Engineer: A glycine, with no side chain to cover it, lies between a tyrosine and an isoleucine in this site on a lactococcin 972 bacteriocin from Microbacteriaceae.

The target is: MNKFIKVTGAIALSMGLTFGAGQAAQAITAYPAGGTWQYGINQPSSTYYVYSNYHHPSALHRSTACNISSCSRSADRGAGIWSYASIVASGAFFGTNNTAYYYKY

The starting minibinder is: QDDSDDAIAAAKEEILKEADKNGNGFFTLEEAASLMARPLKKNKKARRIIRSMREAAKKAKKRGEVSLMTKDQFKELLESL

Predicted complex (target, then binder):
């Protein structure tokens, strides 16, 4: 029926993230644990940021963004409210250097 | 297996060209591994790294985690091969 993107985690268009940017930046969207998770790396100016945003319609939740040395954790958010987390992305070695997390209680 | 400098260079060029198509400037660990897998299939070092990346991504997904890299970090990974 629908030609919806096969990758359910990559549905988010760049429109909300690319205002004022030259090339489109596209968040990855996924739907873990019954919520909606949007995450990625963006560059609003000269600096890269890891971000992790999570929404859950029925549960307390949070999200976290980490670089190589530290994490920025959102406050706990109740049902229907987006949690937001971001931190400067590490420019160092690949792997676990930059991480996005979600959590549903 | 293909370890020649010319074959590796051609594979890296193909990977970067394909990576440029997504337009978002970053990659998950799983996405990076997928971009590398076919062009570097015959390179033993690359196969080991790709397997490690995929295993790490699978374990992290069970914990609600995703590892991310910038395009520059992906280029640095490829240069290590």
């Amino acid at each position: 029926m629908n030609k919806f993107i096969k990758v359910t985690g990559a549905i988010a268009l760049s429109m909300g993230l690319t205002f004022g940017a030259g090339q489109a930046a596209q968040a990855i969207t996924a739907y873990p644990a019954g919520g909606t998770w949007q995450y990625g790396i963006n560059q609003p100016s000269s600096t890269y940021y890891v971000y992790s945003n999570y929404h859950h319609p029925s549960a307390l939740h949070r999200s976290t963004a980490c670089n190589i040395s530290s994490c920025s954790r959102s406050a706990d958010r109740g049902a229907g409210i987006w949690s937001y987390a971001s931190i400067v992305a590490s420019g160092a070695f690949f792997g676990t250097n930059n991480t996005a997390y979600y959590y549903k209680y | 297996q293909d370890d020649s400098d010319d074959a590796i260079a051609a594979a890296k060029e193909e990977i970067l060209k394909e990576a440029d198509k997504n337009g978002n400037g970053f990659f998950t660990l799983e996405e990076a591994a997928s971009l590398m897998a076919r062009p570097l299939k015959k390179n033993k070092k690359a196969r080991r790294i790709i397997r490690s990346m995929r295993e790490a991504a699978k374990k992290a997904k069970k914990r609600g985690e995703v590892s991310l890299m910038t395009k520059d970090q992906f280029k640095e990974l490829l240069e290590s091969l």

How do they meet?

Analyst: Binder residues 64 to 68 pair with the target strand running from Asn98 to Tyr102, while binder Phe26 and Leu68 cover that glycine, Gly40. All structures and binding changes here are a model's predictions, not observations.

Engineer: What does mutating the binder's leucine 68 to phenylalanine do?

Analyst: This strand residue rests on target Tyr39, Gly40 and Ile41 and shares a backbone hydrogen bond with Asn98. The variant ranks far worse than the start. No reliable pose emerges, perhaps because the rigid ring cannot fit while the strands pair.

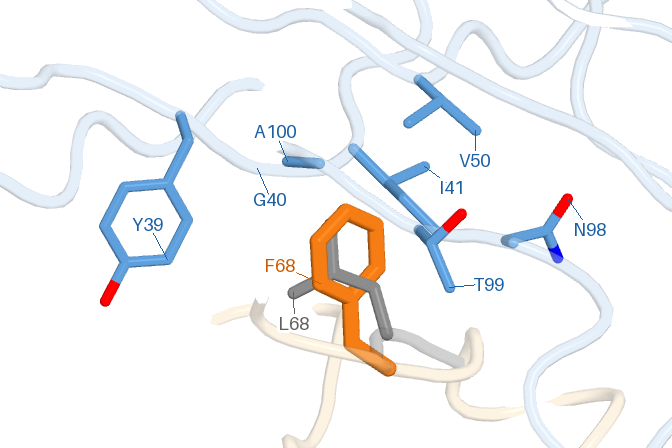
Leucine 68 to phenylalanine near target Tyr39, Gly40 and Ile41, with the old side chain gray, the new one orange and target residues blue. These views use one predicted model apiece and draw its polar contacts as dashes; the text follows the consensus of the predictions, so the two can differ.

Engineer: And its neighbor, serine 67 to proline?

Analyst: The serine touches target Thr96. Proline is predicted to impair binding severely, and the binder's placement becomes uncertain. Proline restricts the backbone and lacks an amide hydrogen, so it probably distorts the pairing strand.

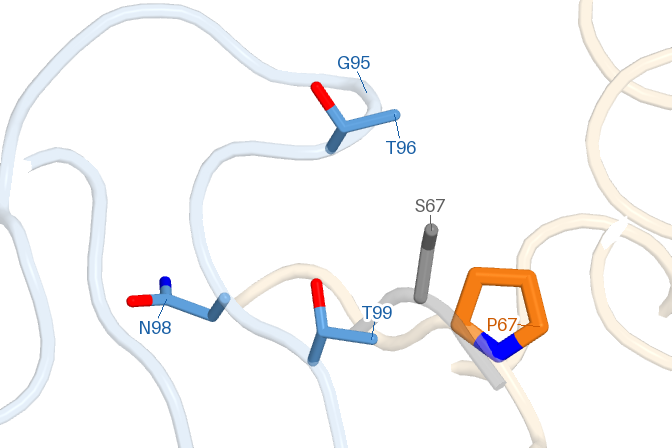
Serine 67 to proline, laid onto the earlier pose, near target Thr96 and Asn98.

Engineer: What about glutamate 65 to valine with threonine 70 to tryptophan?

Analyst: The strand glutamate contacts target Tyr101, and the loop threonine meets target Ile41 and Tyr48. The modelled interaction gets weaker. Valine adds target Thr99 and tryptophan adds Ala89, Ser90 and Gly91, but hydrogen bonds from binder Gly64 to target Tyr102 and binder Gln73 to target Asn98 disappear. Those losses may outweigh the added packing, though neither mutation can be blamed alone.

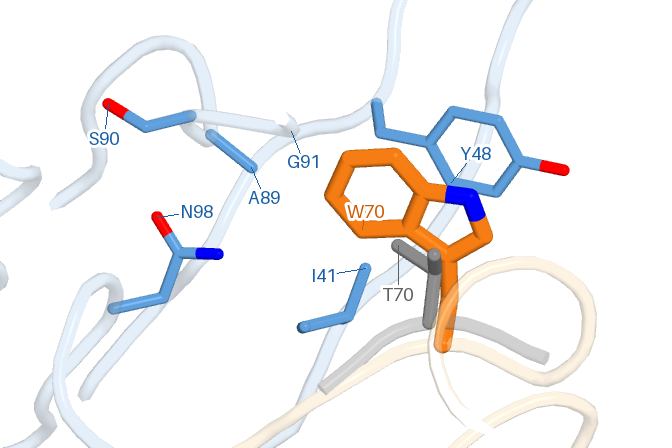
Threonine 70 to tryptophan near target Ile41, Tyr48 and Ser90.

Engineer: How about glutamate 31 to serine with lysine 71 to glutamine?

Analyst: Both sit in helices, without lasting target contact. The pair is predicted to improve binding, so this variant becomes the running best. Neither new residue engages the target, and binder Asn24 stops touching target Gln26, so the contacts don't explain the gain.

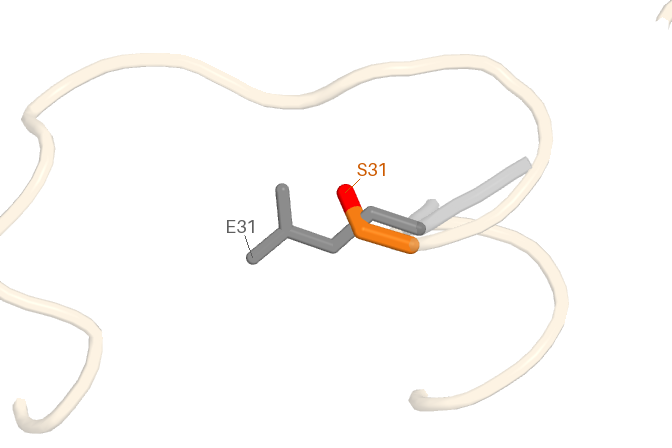
Glutamate 31 to serine, with no target residue near enough to draw.

Engineer: From there, phenylalanine 26 to lysine?

Analyst: The ring extends from a loop onto target Ile28, Gly40 and Ile41. This variant is far less likely to bind, by the model, and has no dependable pose. A flexible, charged side chain probably suits that nonpolar patch poorly.

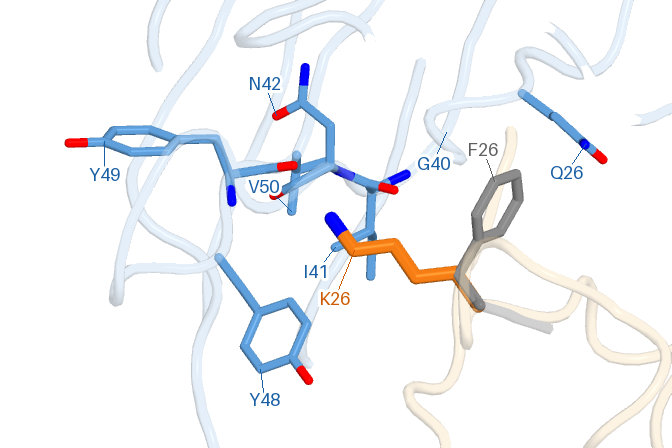
Phenylalanine 26 to lysine, laid onto the earlier pose, near target Gly40 and Ile41.

Engineer: What happens with serine 67 to leucine?

Analyst: In the running best, the serine only grazes target Thr96, Asn98 and Thr99. Leucine is expected to hurt. It leans on Thr99, the pose shifts, and binder Asp72 meets target Tyr48. The added bulk may push the strand from its preferred seat.

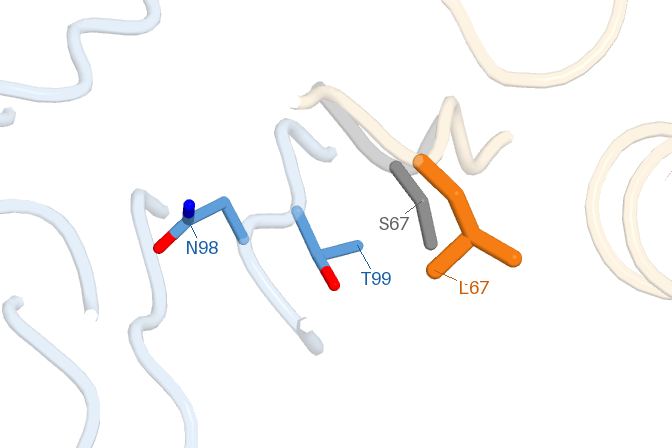
Serine 67 to leucine near target Asn98 and Thr99, with the old binder laid onto the new pose.

Engineer: And asparagine 22 to valine with glutamine 73 to isoleucine?

Analyst: The loop asparagine has no regular target partner. The helical glutamine hydrogen-bonds to target Asn98 and the backbone of Ser90 and Gly91, and lies against Gly91, Ala92 and Phe93. The variant ranks worse. Valine stays out of contact, while isoleucine keeps only the packing with Gly91 and Ala92. Its inability to form side-chain hydrogen bonds is a plausible cause.

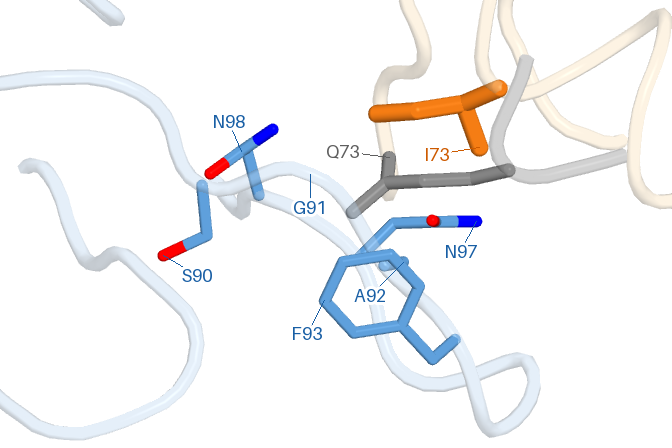
Glutamine 73 to isoleucine near target Ser90, Gly91 and Asn98.

Engineer: What about asparagine 22 to valine alone?

Analyst: Replacing that noncontacting asparagine leaves the ranking about the same, and the mutation is not kept. Valine finds no partner either, though binder Gln73 loses touch with target Ala92. This points to the isoleucine as the previous variant's problem.

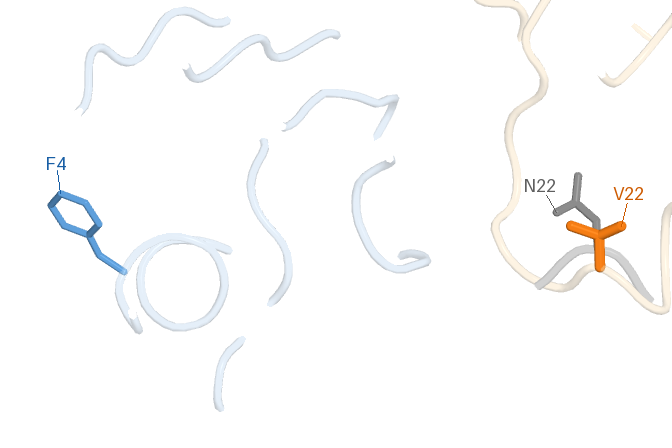
Asparagine 22 to valine, with target Phe4.

Engineer: And alanine 19 to leucine?

Analyst: This alanine, in the first helix, makes no sustained target contact. The mutation is predicted to impair binding. Leucine makes none either, yet binder Gln73 loses its hydrogen bond to target Asn98. The effect seems indirect, and its route is unclear.

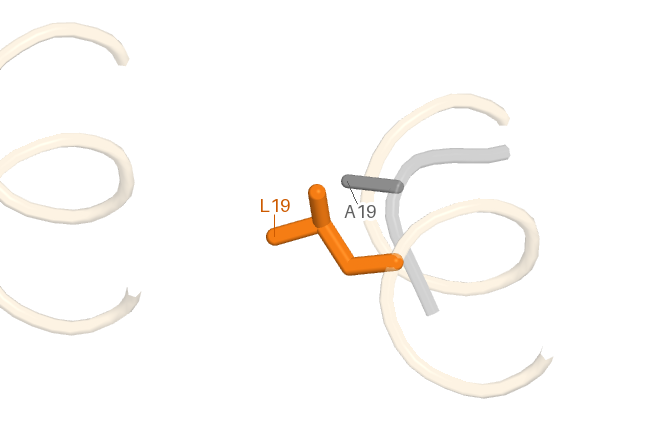
Alanine 19 to leucine, with no target residue close enough to show.

Engineer: How does valine 66 to isoleucine fare?

Analyst: The strand valine sits against target Trp37 and Tyr39 and pairs with the backbone of Ala100. The modelled interaction gets weaker. Isoleucine keeps all those contacts, so they offer no explanation, although its extra carbon might crowd the rings.

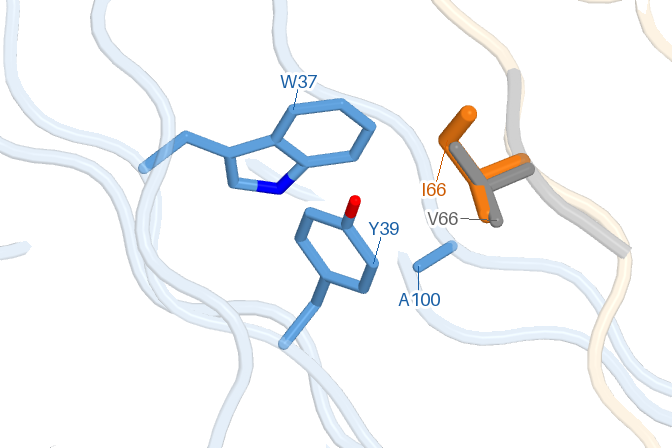
Valine 66 to isoleucine near target Trp37, Tyr39 and Ala100.

Engineer: What of lysine 21 to isoleucine with phenylalanine 26 to arginine?

Analyst: The lysine, in the first helix, has no steady partner, while the ring covers target Ile28, Gly40 and Ile41. The variant ranks far worse. Isoleucine stays off the target, and arginine leaves the patch to touch target Gln26 and hydrogen-bond to the Ala25 backbone. Binder Asp72 gains a hydrogen bond and packing with target Tyr48, but binder Gly64 loses its bond to target Tyr102. Uncovering the patch is the likely cost, though the mutations aren't separated.

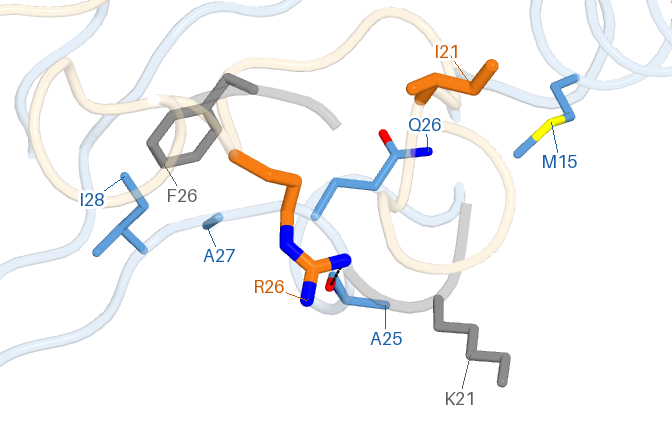
Phenylalanine 26 to arginine and lysine 21 to isoleucine, with target Ala25, Gln26 and Ile28 and the old binder laid onto the new pose.

Engineer: And glycine 23 to proline?

Analyst: This loop glycine just brushes target Ala24 and Gln26. Proline is expected to help, and joins the running best. It forms a backbone hydrogen bond with target Gln26, whose backbone also bonds to binder Asn24. Proline probably holds the loop in a shape suited to both bonds.

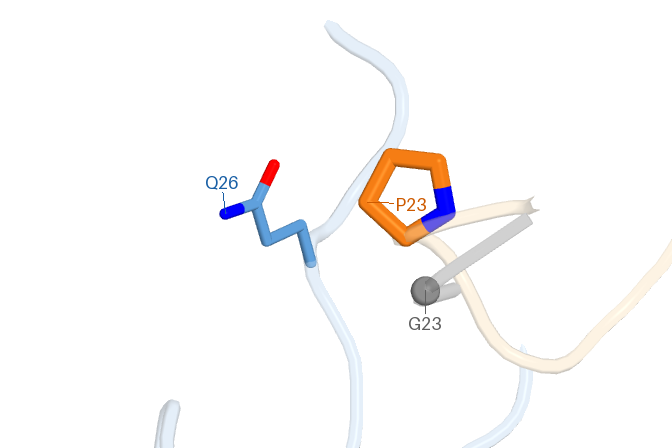
Glycine 23 to proline beside target Gln26.

Engineer: What does methionine 69 to asparagine do?

Analyst: The strand methionine scarcely reaches target Ile41. The modelled interaction gets stronger, and this mutation is carried forward too. Asparagine lies against target Phe94 and hydrogen-bonds to the Gly95 backbone. Binder Ala32 and Gln73 also meet Phe94, and binder Glu65 bonds to target Tyr101. The short amide may steady the target loop so that its ring settles against the binder's helices.

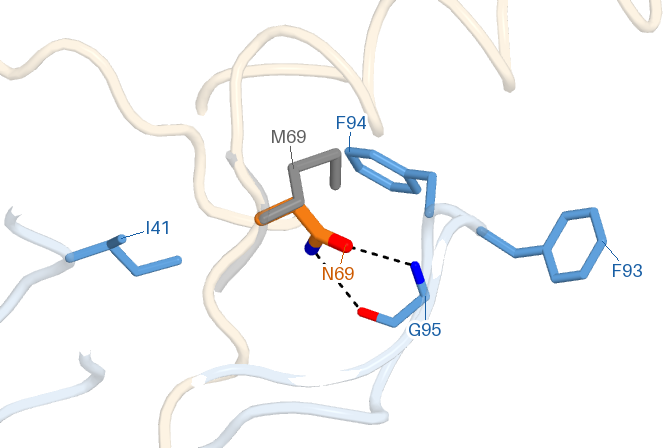
Methionine 69 to asparagine near target Ile41, Phe94 and Gly95.

Engineer: And then asparagine 69 to phenylalanine?

Analyst: The asparagine holds target Phe94 and Gly95. The variant is less likely to bind, by the model. The new ring touches Phe94 but cannot bond to Gly95, and binder Leu29, Ala32 and Met53 all lose Phe94, although binder Gln73 gains target Ala92. As with methionine, nonpolar bulk seems a poor substitute for that hydrogen bond.

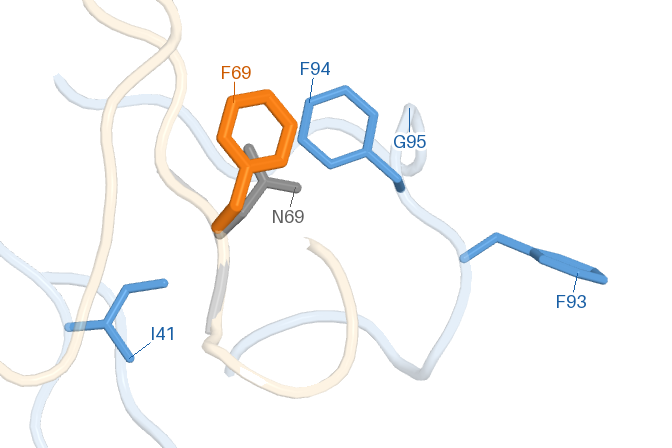
Asparagine 69 to phenylalanine near target Phe94 and Gly95.

Engineer: How about phenylalanine 26 to isoleucine?

Analyst: The ring now spans target Ala27, Ile28, Gly40 and Ile41. The mutation is predicted to impair binding greatly. Isoleucine reaches only Ile28 and Gly40. Binder Pro23 and Asn24 lose their bonds to target Gln26, and binder Val66 loses its packing with target Ala100. Being nonpolar is apparently not enough without a broad, flat face.

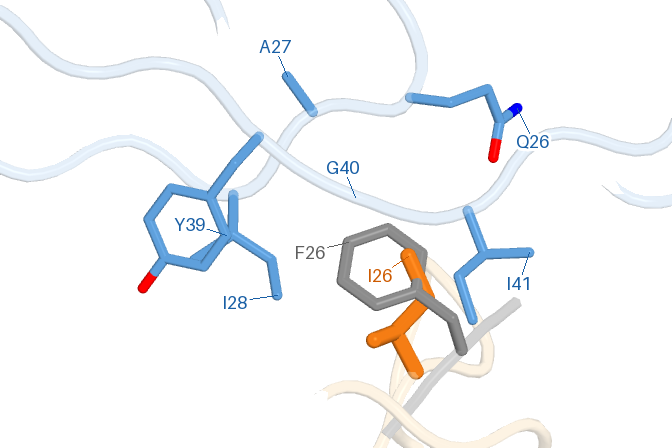
Phenylalanine 26 to isoleucine near target Ile28, Gly40 and Ile41.

Engineer: And phenylalanine 26 to tyrosine?

Analyst: Compared with phenylalanine on that same patch, tyrosine ranks worse. It keeps target Ile28, Gly40 and Ile41, drops Ala27 and hydrogen-bonds to the Gln26 backbone. Binder Pro23, Asn24 and Val66 suffer the same losses as with isoleucine. The ring probably limits the damage, while the hydroxyl may displace the loop's own bonds.

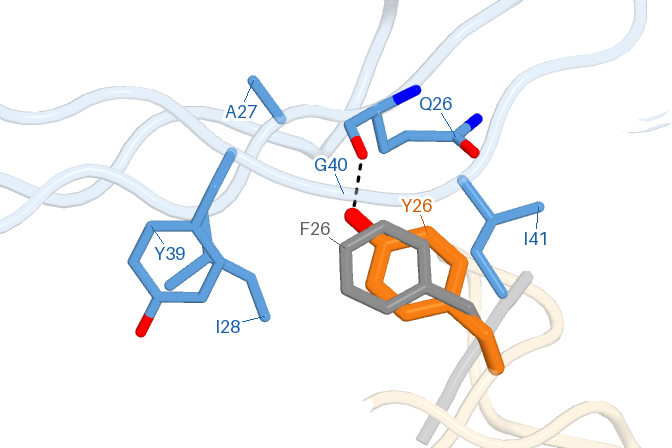
Phenylalanine 26 to tyrosine near target Gln26, Ile28 and Gly40.

Engineer: Which design is best overall?

Analyst: The one combining glycine 23 to proline, glutamate 31 to serine, methionine 69 to asparagine and lysine 71 to glutamine. It ranks far better than the start, with a confidently predicted interface.

Its sequence is: QDDSDDAIAAAKEEILKEADKNPNGFFTLESAASLMARPLKKNKKARRIIRSMREAAKKAKKRGEVSLNTQDQFKELLESL

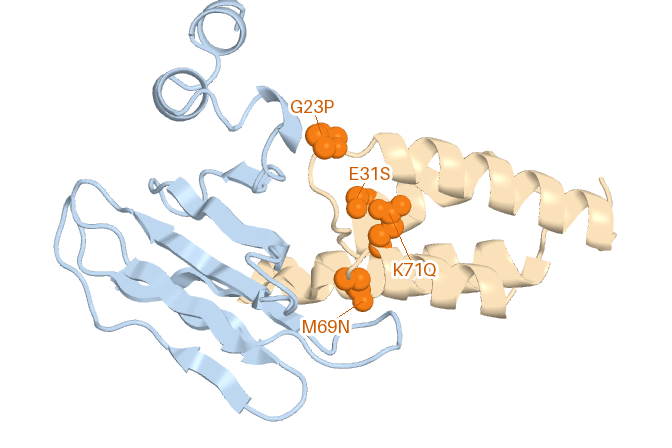
The final complex, with the target pale blue, the binder pale orange and side chains that differ from the start as orange spheres.

Engineer: So what does this target want from a binder?

Analyst: The predictions favor a strand that pairs with target Asn98, Ala100 and Tyr102 and carries closely sized side chains: valine at 66, a small serine at 67 and leucine at 68. Beside it, binder position 26 needs a flat, nonpolar ring over target Gly40, while proline at 23 appears to support the loop's bonds to target Gln26.

Along the target loop from Ser90 to Gly95, they favor amides that bond to the backbone, namely binder Asn69 and Gln73, with binder Leu29, Ala32, Met53, Phe74 and Leu77 surrounding target Phe94. Binder Ser31 and Gln71 are favored as a pair, for unclear reasons.

They disfavor proline at 67, extra bulk along the pairing strand or at 19, nonpolar replacements for those two amides, and a charged, branched or hydroxyl-bearing side chain at 26.